# Designing a minibinder against the Salinivibrio arginine repressor

The target is the arginine repressor from Salinivibrio.

Target sequence: MVDDAILSVTAATPEEDILSTCRHLLQTQSFTTQDAVRQQLVDLGYLDVSQSTVSRLLSKLGVAKVPNAHGQKVYTLSGEMEPVYAISSVGSQIDAITCSHAMVVVKTHPGGAQLIARLIDLHRHPLILGTVGGNDTILVAPRRLSDLSACEQVVRDRLAPV

Starting binder: SEAMEVLEELVEAIKGLDLEDMTDDDVEDFVENWFEDNGYDDWEVIYAIRDKGPNGNAIYVIAKDKGKLWLVSVGPEELSPEEVLDKIAEDLAQ

All structures here are modeled, and every effect on binding is a computed estimate that no experiment has tested.

## 1. E8D/I46L

Binder Glu8 grazes target Tyr85 and Ile87, while binder Ile46, in strand 1, rests on target Leu122. What does E8D/I46L do to predicted affinity?

Result: Leaves it about unchanged, so the starting design remains the current lead. Leu46 lies against target His123 instead, suggesting that a similar hydrophobic residue can trade neighbors here at little cost.

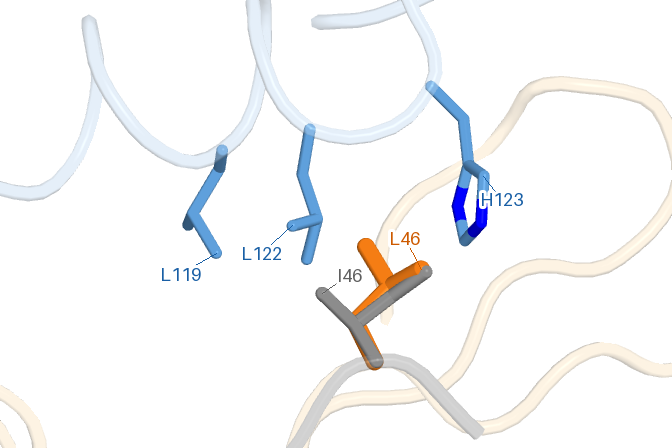
I46L near target Leu119, Leu122 and His123, with the old side chain gray, the new one orange and target residues blue. The close-ups each come from a single predicted structure, whose polar contacts are dashed; a bond that most other predictions lack is treated as absent in the text.

## 2. L69H/A89E

Binder Leu69, in strand 3, pairs backbones with target Val90 and contacts Val90, Leu119 and Arg158. Binder Ala89 skims target Leu115. Is L69H/A89E predicted to retain less affinity than the current lead?

Result: No, it retains about the same and is set aside. In a shifted pose, His69 keeps the backbone bond and Glu89 forms a salt bridge with target Arg118. Gains may offset lost packing.

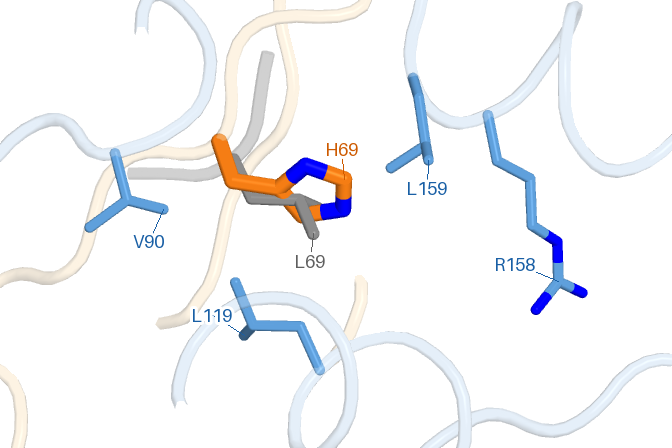
L69H near target Val90, Leu119, Arg158 and Leu159, with the old binder laid onto the new pose.

## 3. M4I/L71P

Binder Met4 rests on target Ile87. Binder Leu71, in strand 3, pairs backbones with target Ser88 and contacts Val90. Which is predicted to bind more tightly, M4I/L71P or the current lead?

Result: Neither; they look equivalent, and the lead stays. Ile4 only brushes target Ile87. Pro71 keeps the backbone bond, presumably through its carbonyl, since proline has no amide hydrogen.

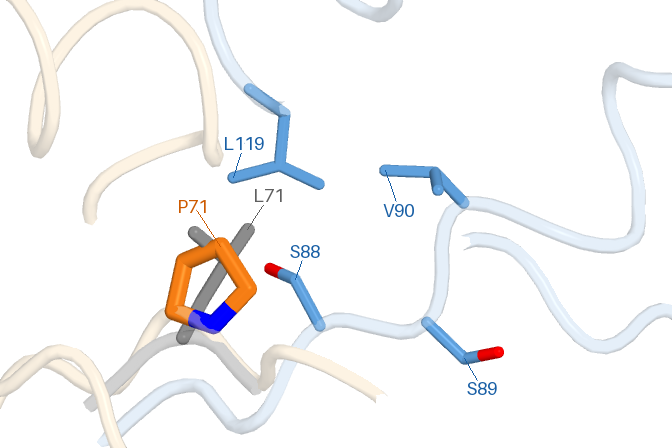
L71P near target Ser88, Ser89, Val90 and Leu119.

## 4. L71P/E78D/L92I

Binder Leu71 bonds to target Ser88, binder Glu78 grazes target Val84, and binder Leu92, in helix 3, leans on target Arg118. What does L71P/E78D/L92I do to predicted affinity?

Result: Lowers it sharply, and the lead stays. No reliable complex emerges. Pro71 is tolerated in mutant 3, so suspicion falls on the other mutations or the combination.

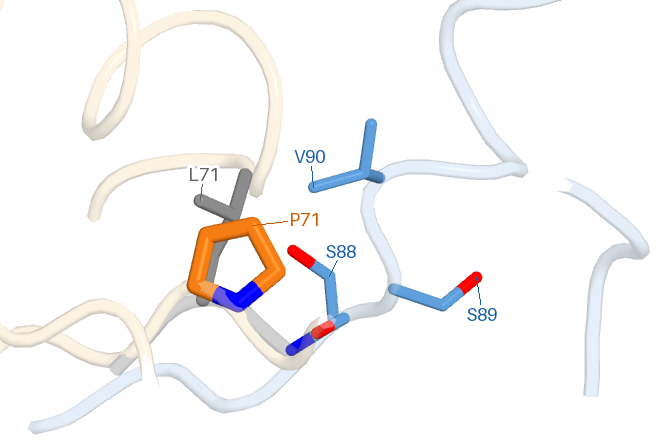
L71P laid onto the earlier pose, near target Ser88, Ser89 and Val90.

## 5. P81G/E82I

In binder helix 3, Pro81 contacts target Ser88 and Gln93, and binder Glu82 also meets Gln93. Is P81G/E82I predicted to retain less affinity than the current lead?

Result: No, it retains roughly the same and is not kept. Gly81 hardly reaches target Ser88, while Ile82 still meets target Gln93. Neither original side chain appears essential.

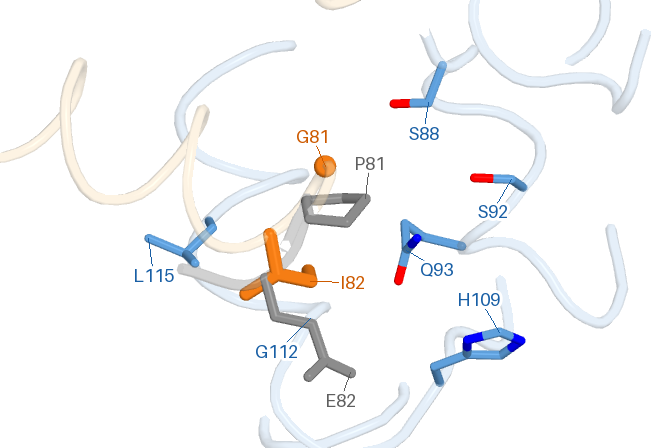
P81G/E82I with target residues including Ser88, Gln93 and Leu115.

## 6. W43Y/W70E

Binder Trp43, in a loop, has no lasting target contact. Binder Trp70, in strand 3, lies against target Ile87, Ser88 and Val162. Which is predicted to bind more tightly, W43Y/W70E or the current lead?

Result: The mutant, which becomes the lead. Glu70 only skims target Ser88 and Ser89, while binder Leu69 gains a backbone bond to target Arg158. Removing the bulky ring may let the strand settle, though W43Y could also contribute.

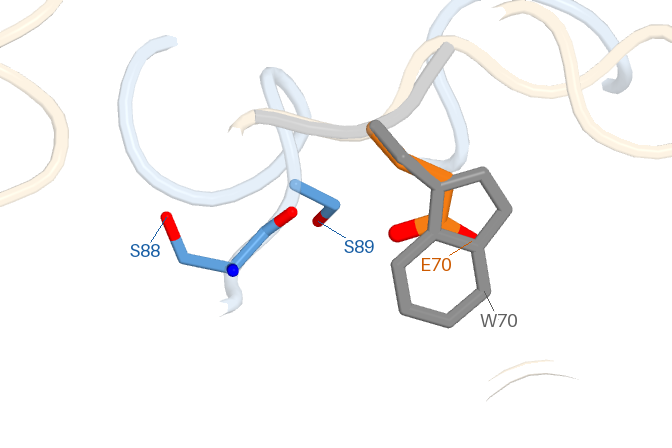
W70E near target Ser88 and Ser89, with the old binder laid onto the new pose.

## 7. V11W/D18A

Binder Val11, in helix 1, nestles against target Tyr85 and Ile87. Binder Asp18, in a loop, makes no consistent contact. What does V11W/D18A do to predicted affinity?

Result: Lowers it greatly, so the lead stands. The mutant cannot be placed with confidence. Tryptophan is plausibly too large for the space valine fills, although D18A is not ruled out.

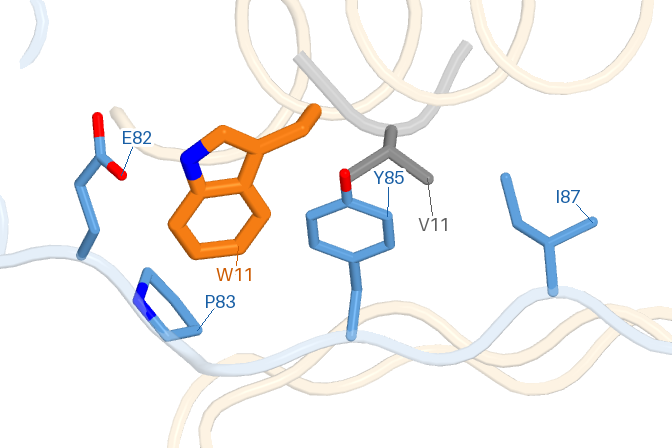
V11W laid onto the earlier pose, near target Glu82, Pro83, Tyr85 and Ile87.

## 8. K64D/E78H

Binder Lys64, in strand 2, sits near the likewise positive target Arg158. Binder Glu78, in a loop, grazes target Val84, Tyr85 and Ala86. Is K64D/E78H predicted to retain less affinity than the current lead?

Result: No, it holds far more and becomes the lead. Asp64 has no stable target partner, and His78 keeps the same light contacts. Binder Val61 and Ala89 now meet target Leu119 and Leu115, respectively. Relief of charge repulsion is a likely reason, but neither mutation is tested alone.

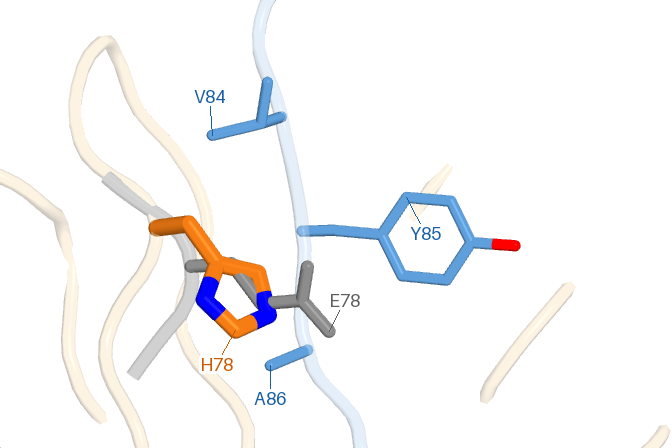
E78H near target Val84, Tyr85 and Ala86, with the old binder laid onto the new pose.

## 9. I46T/L92F

Binder Ile46 contacts target Leu122 and His123, and binder Leu92 rests on target Arg118. Which is predicted to bind more tightly, I46T/L92F or the current lead?

Result: The lead does, and it stays. Thr46 keeps only target Leu122, while Phe92 spreads across target Gln114, Leu115 and Arg118. Binder Leu69 loses its backbone bond to target Val90. Threonine may be too polar for its patch, or the larger ring may displace the binder.

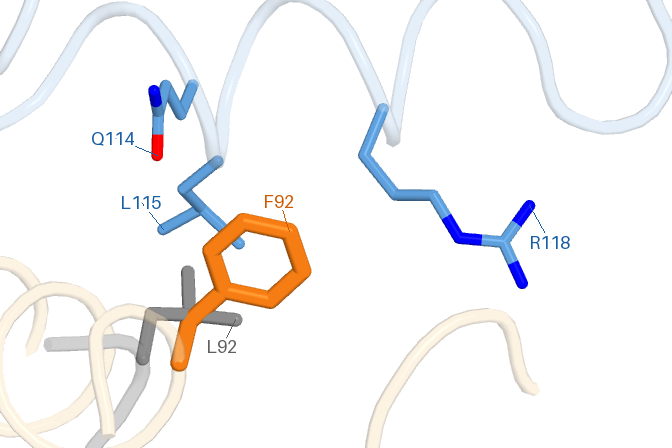
L92F near target Gln114, Leu115 and Arg118, with the old binder laid onto the new pose.

## 10. E70I/L71Q

Binder Glu70 skims target Ser88 and Ser89. Binder Leu71 pairs backbones with target Ser88 and contacts Ser89 and Val90. What does E70I/L71Q do to predicted affinity?

Result: Lowers it, and the lead stays. Ile70 presses against both serines. Gln71 keeps the backbone bond and hydrogen-bonds to target Gln93 but leaves Val90. Reversing the strand's polar and hydrophobic pattern may cost more than the new contacts return.

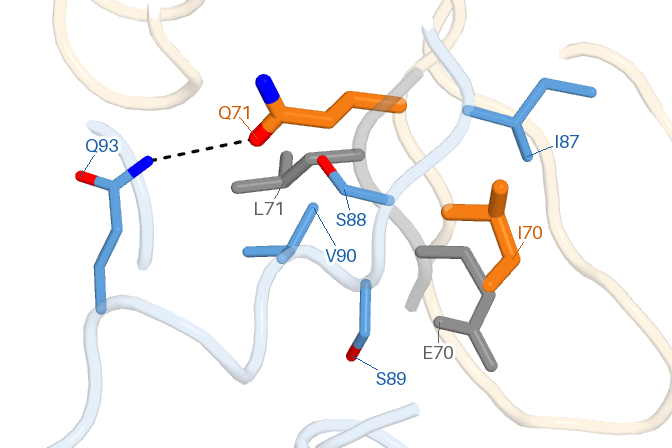
E70I/L71Q near target Ile87, Ser88, Ser89, Val90 and Gln93.

## 11. A63T/L69M

Binder Ala63, in strand 2, brushes target His123. Binder Leu69 both contacts and forms backbone bonds with target Val90 and Arg158. Is A63T/L69M predicted to retain less affinity than the current lead?

Result: Yes, far less, so it is dropped. Met69 keeps those interactions and adds target Leu119, while Thr63 makes no lasting contact. Packing is gained and lost elsewhere, and the contacts do not explain so large a fall.

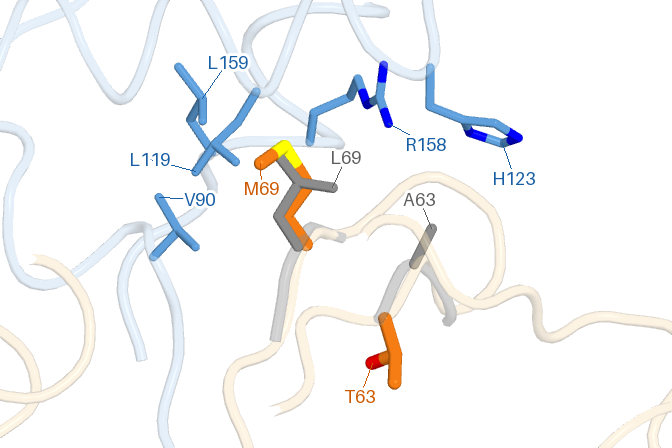
A63T/L69M near target Val90, Leu119, His123, Arg158 and Leu159.

## 12. V11I/H78I

Binder Val11 sits against target Tyr85 and Ile87, and binder His78 grazes target Val84 through Ala86. Which is predicted to bind more tightly, V11I/H78I or the current lead?

Result: Neither; they look alike, and the lead stays. Ile11 keeps both partners, and Ile78 rests on target Val84. Position 11 apparently accepts a little extra bulk, and position 78 seems not to need histidine.

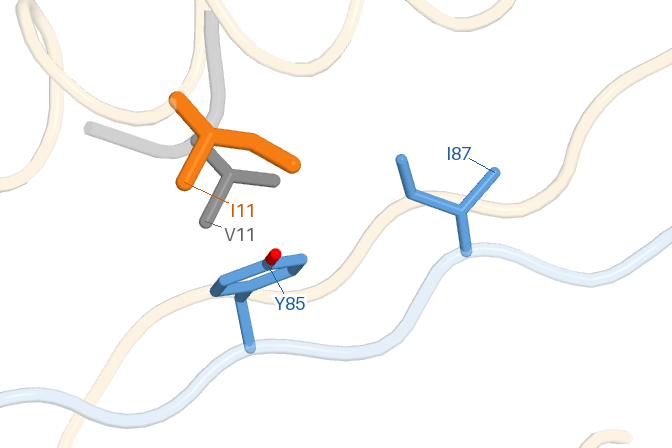
V11I beside target Tyr85 and Ile87.

## 13. E5D/D65P/K66R

Binder Glu5, in helix 1, and Asp65, in a loop, have no regular target contact. Neighboring Lys66 just reaches target Asp157. What does E5D/D65P/K66R do to predicted affinity?

Result: Raises it, and this mutant becomes the lead. Arg66 still only brushes target Asp157, so the contacts offer no explanation. Proline might stiffen the turn leading into strand 3, but its effect is not isolated.

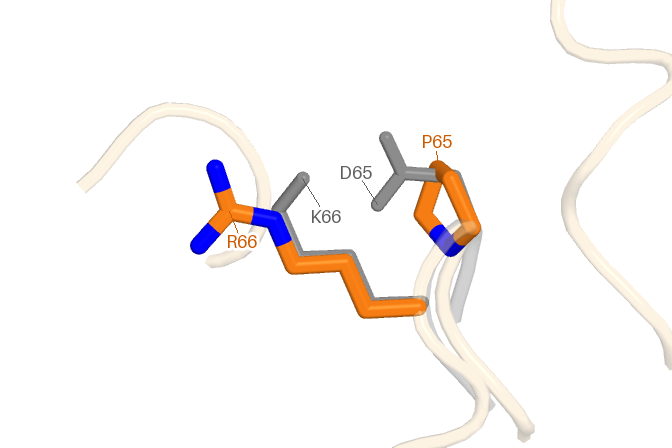
D65P/K66R, with no target residue close enough to be drawn.

## 14. G67Y/V72W/L92Y

In binder strand 3, Gly67 skims target His123, Asp157 and Arg158, while Val72 grazes target Ala86 and Ile87. Binder Leu92 contacts target Arg118. Is G67Y/V72W/L92Y predicted to retain less affinity than the current lead?

Result: Yes, much less, and the lead stands. Tyr67 meets target His125 and Arg158, Trp72 meets target Ile87, and Tyr92 adds target Leu115. However, binder Val11 loses target Ile87, and binder Leu69 loses its backbone bond to target Val90. The added rings may pry the existing interface apart.

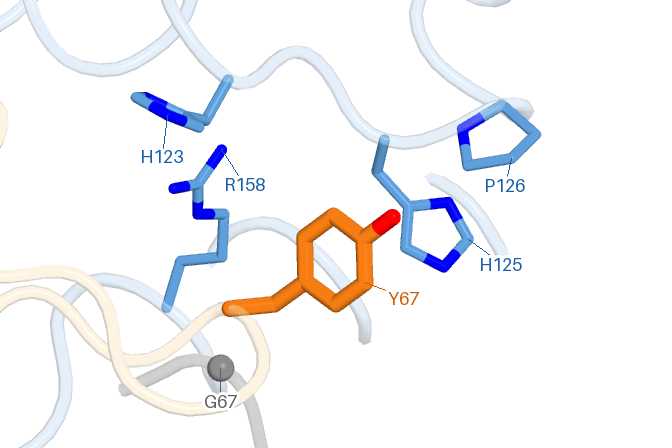
G67Y near target His123, His125, Pro126 and Arg158.

## 15. E20D/K68E

Binder Glu20, in a loop, has no consistent target contact. Binder Lys68, in strand 3, lightly touches target Ser89, Asp157, Arg158 and Ala160. Which is predicted to bind more tightly, E20D/K68E or the current lead?

Result: The lead does, and it is kept. Glu68 hydrogen-bonds to target Ser89, but a negative charge may be unwelcome near target Asp157. A cost from E20D remains possible.

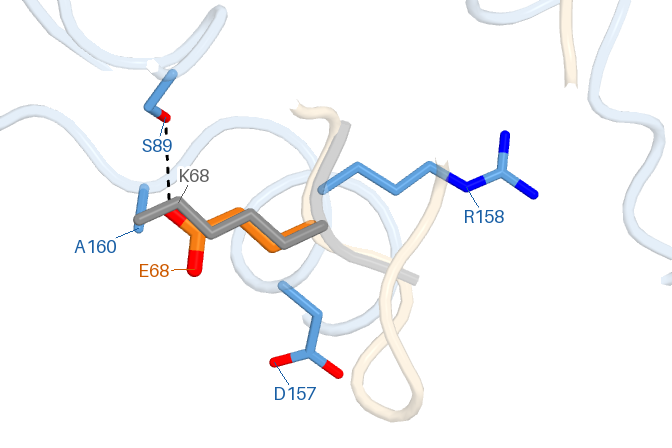
K68E near target Ser89, Asp157, Arg158 and Ala160.

## 16. E70K/L79M

Binder Glu70 brushes target Ser88 and Ser89, and binder Leu79, in a loop, grazes target Ala86. What does E70K/L79M do to predicted affinity?

Result: Leaves it essentially unchanged, and the lead stays. Both new residues keep the same faint contacts. Tolerance of either charge at position 70 suggests that mutant 6 does not owe its gain to a negative charge.

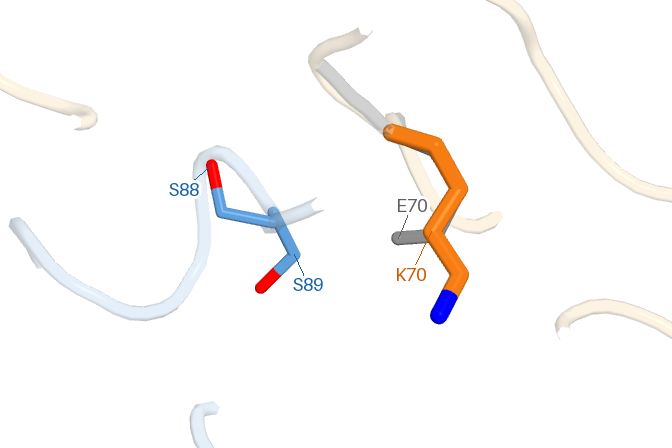
E70K beside target Ser88 and Ser89.

## 17. G67Q/L69T

Binder Gly67 skims target His123, Asp157 and Arg158, while binder Leu69 holds target Val90 and Arg158 through packing and backbone bonds. Is G67Q/L69T predicted to retain less affinity than the current lead?

Result: Yes, far less, so it is dropped. No dependable binding arrangement is found. Glycine may permit a backbone shape that glutamine resists, or threonine may be too short to replace leucine.

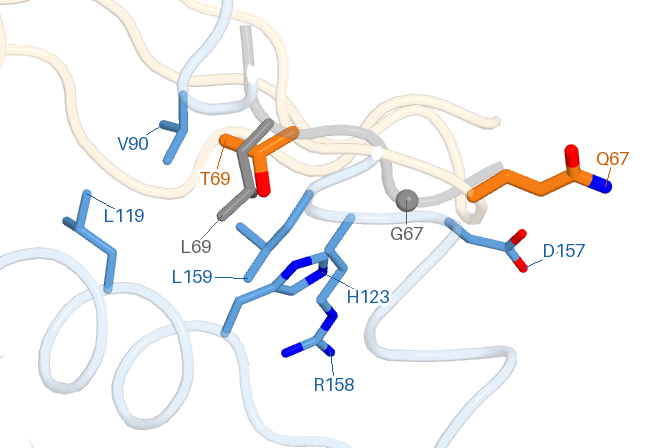
G67Q/L69T laid onto the earlier pose, near target residues including Val90, Leu119 and Arg158.

## 18. S73L/L92E

Binder Ser73, in strand 3, pairs backbones with target Ala86, and binder Leu92 leans on target Arg118. Which is predicted to bind more tightly, S73L/L92E or the current lead?

Result: The lead does, by a wide margin, and it stays. The mutant has no trustworthy placement, even though glutamate could in principle pair with arginine. Leu73 may crowd the paired strands, or Glu92 may forfeit useful nonpolar contact.

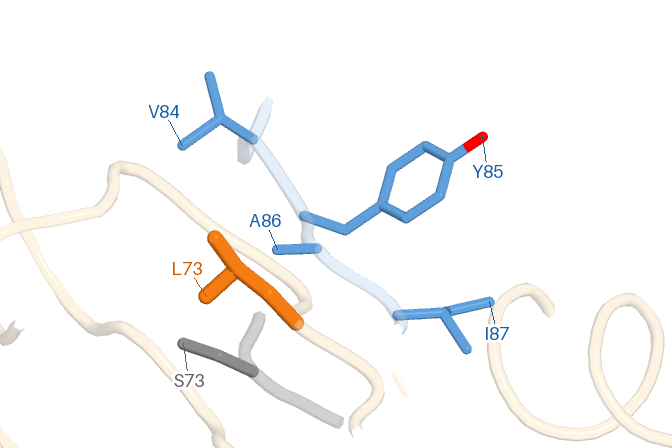
S73L laid onto the earlier pose, near target Val84, Tyr85, Ala86 and Ile87.

## What the predictions favor

The best design carries E5D/W43Y/K64D/D65P/K66R/W70E/E78H, from mutants 6, 8 and 13. Its interface is confidently modeled, and it is predicted to bind far better than the start.

Final binder: SEAMDVLEELVEAIKGLDLEDMTDDDVEDFVENWFEDNGYDDYEVIYAIRDKGPNGNAIYVIADPRGKLELVSVGPEHLSPEEVLDKIAEDLAQ

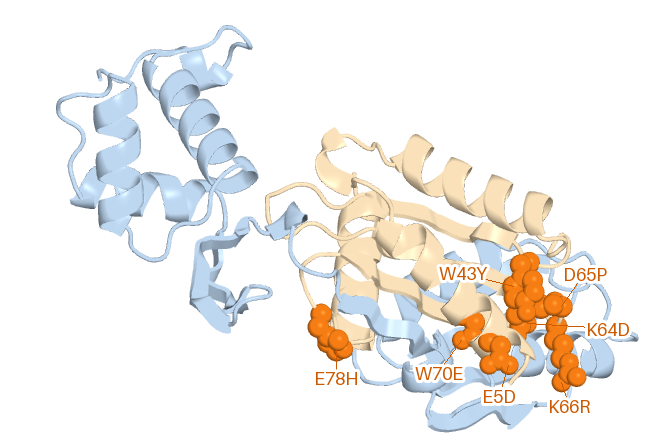
The final complex, with the target pale blue, the binder pale orange and side chains that differ from the start as orange spheres.

The predictions favor a binder whose strand 3 pairs with the target's backbone. Binder Leu69, Leu71, Ser73 and Gly75 bond to target Val90, Ser88, Ala86 and Val84, respectively, and Leu69 also bonds to target Arg158.

Around this strand, they favor aliphatic side chains of modest size. Binder Met4, Leu7 and Val11 cover target Ile87, binder Ile46 and Val61 meet target His123 and Leu119, and binder Leu85, Ala89 and Leu92 lie along target Leu115 and Arg118. Elsewhere on the binder, the preferred pattern is a flexible polar residue of either charge at 70, no positive charge at 64 facing target Arg158, and a turn into strand 3 that keeps Gly67 and Lys68, perhaps helped by Pro65.

Mutations to avoid include aromatic rings at binder positions 11, 67, 72 and 92, a larger residue at 73, and an acid at 68. Every mutant replacing Leu92 also loses predicted affinity. These preferences are inferred from mutations made in groups, but together they suggest that this target rewards an uncrowded strand pairing and compatible charges more than added bulk.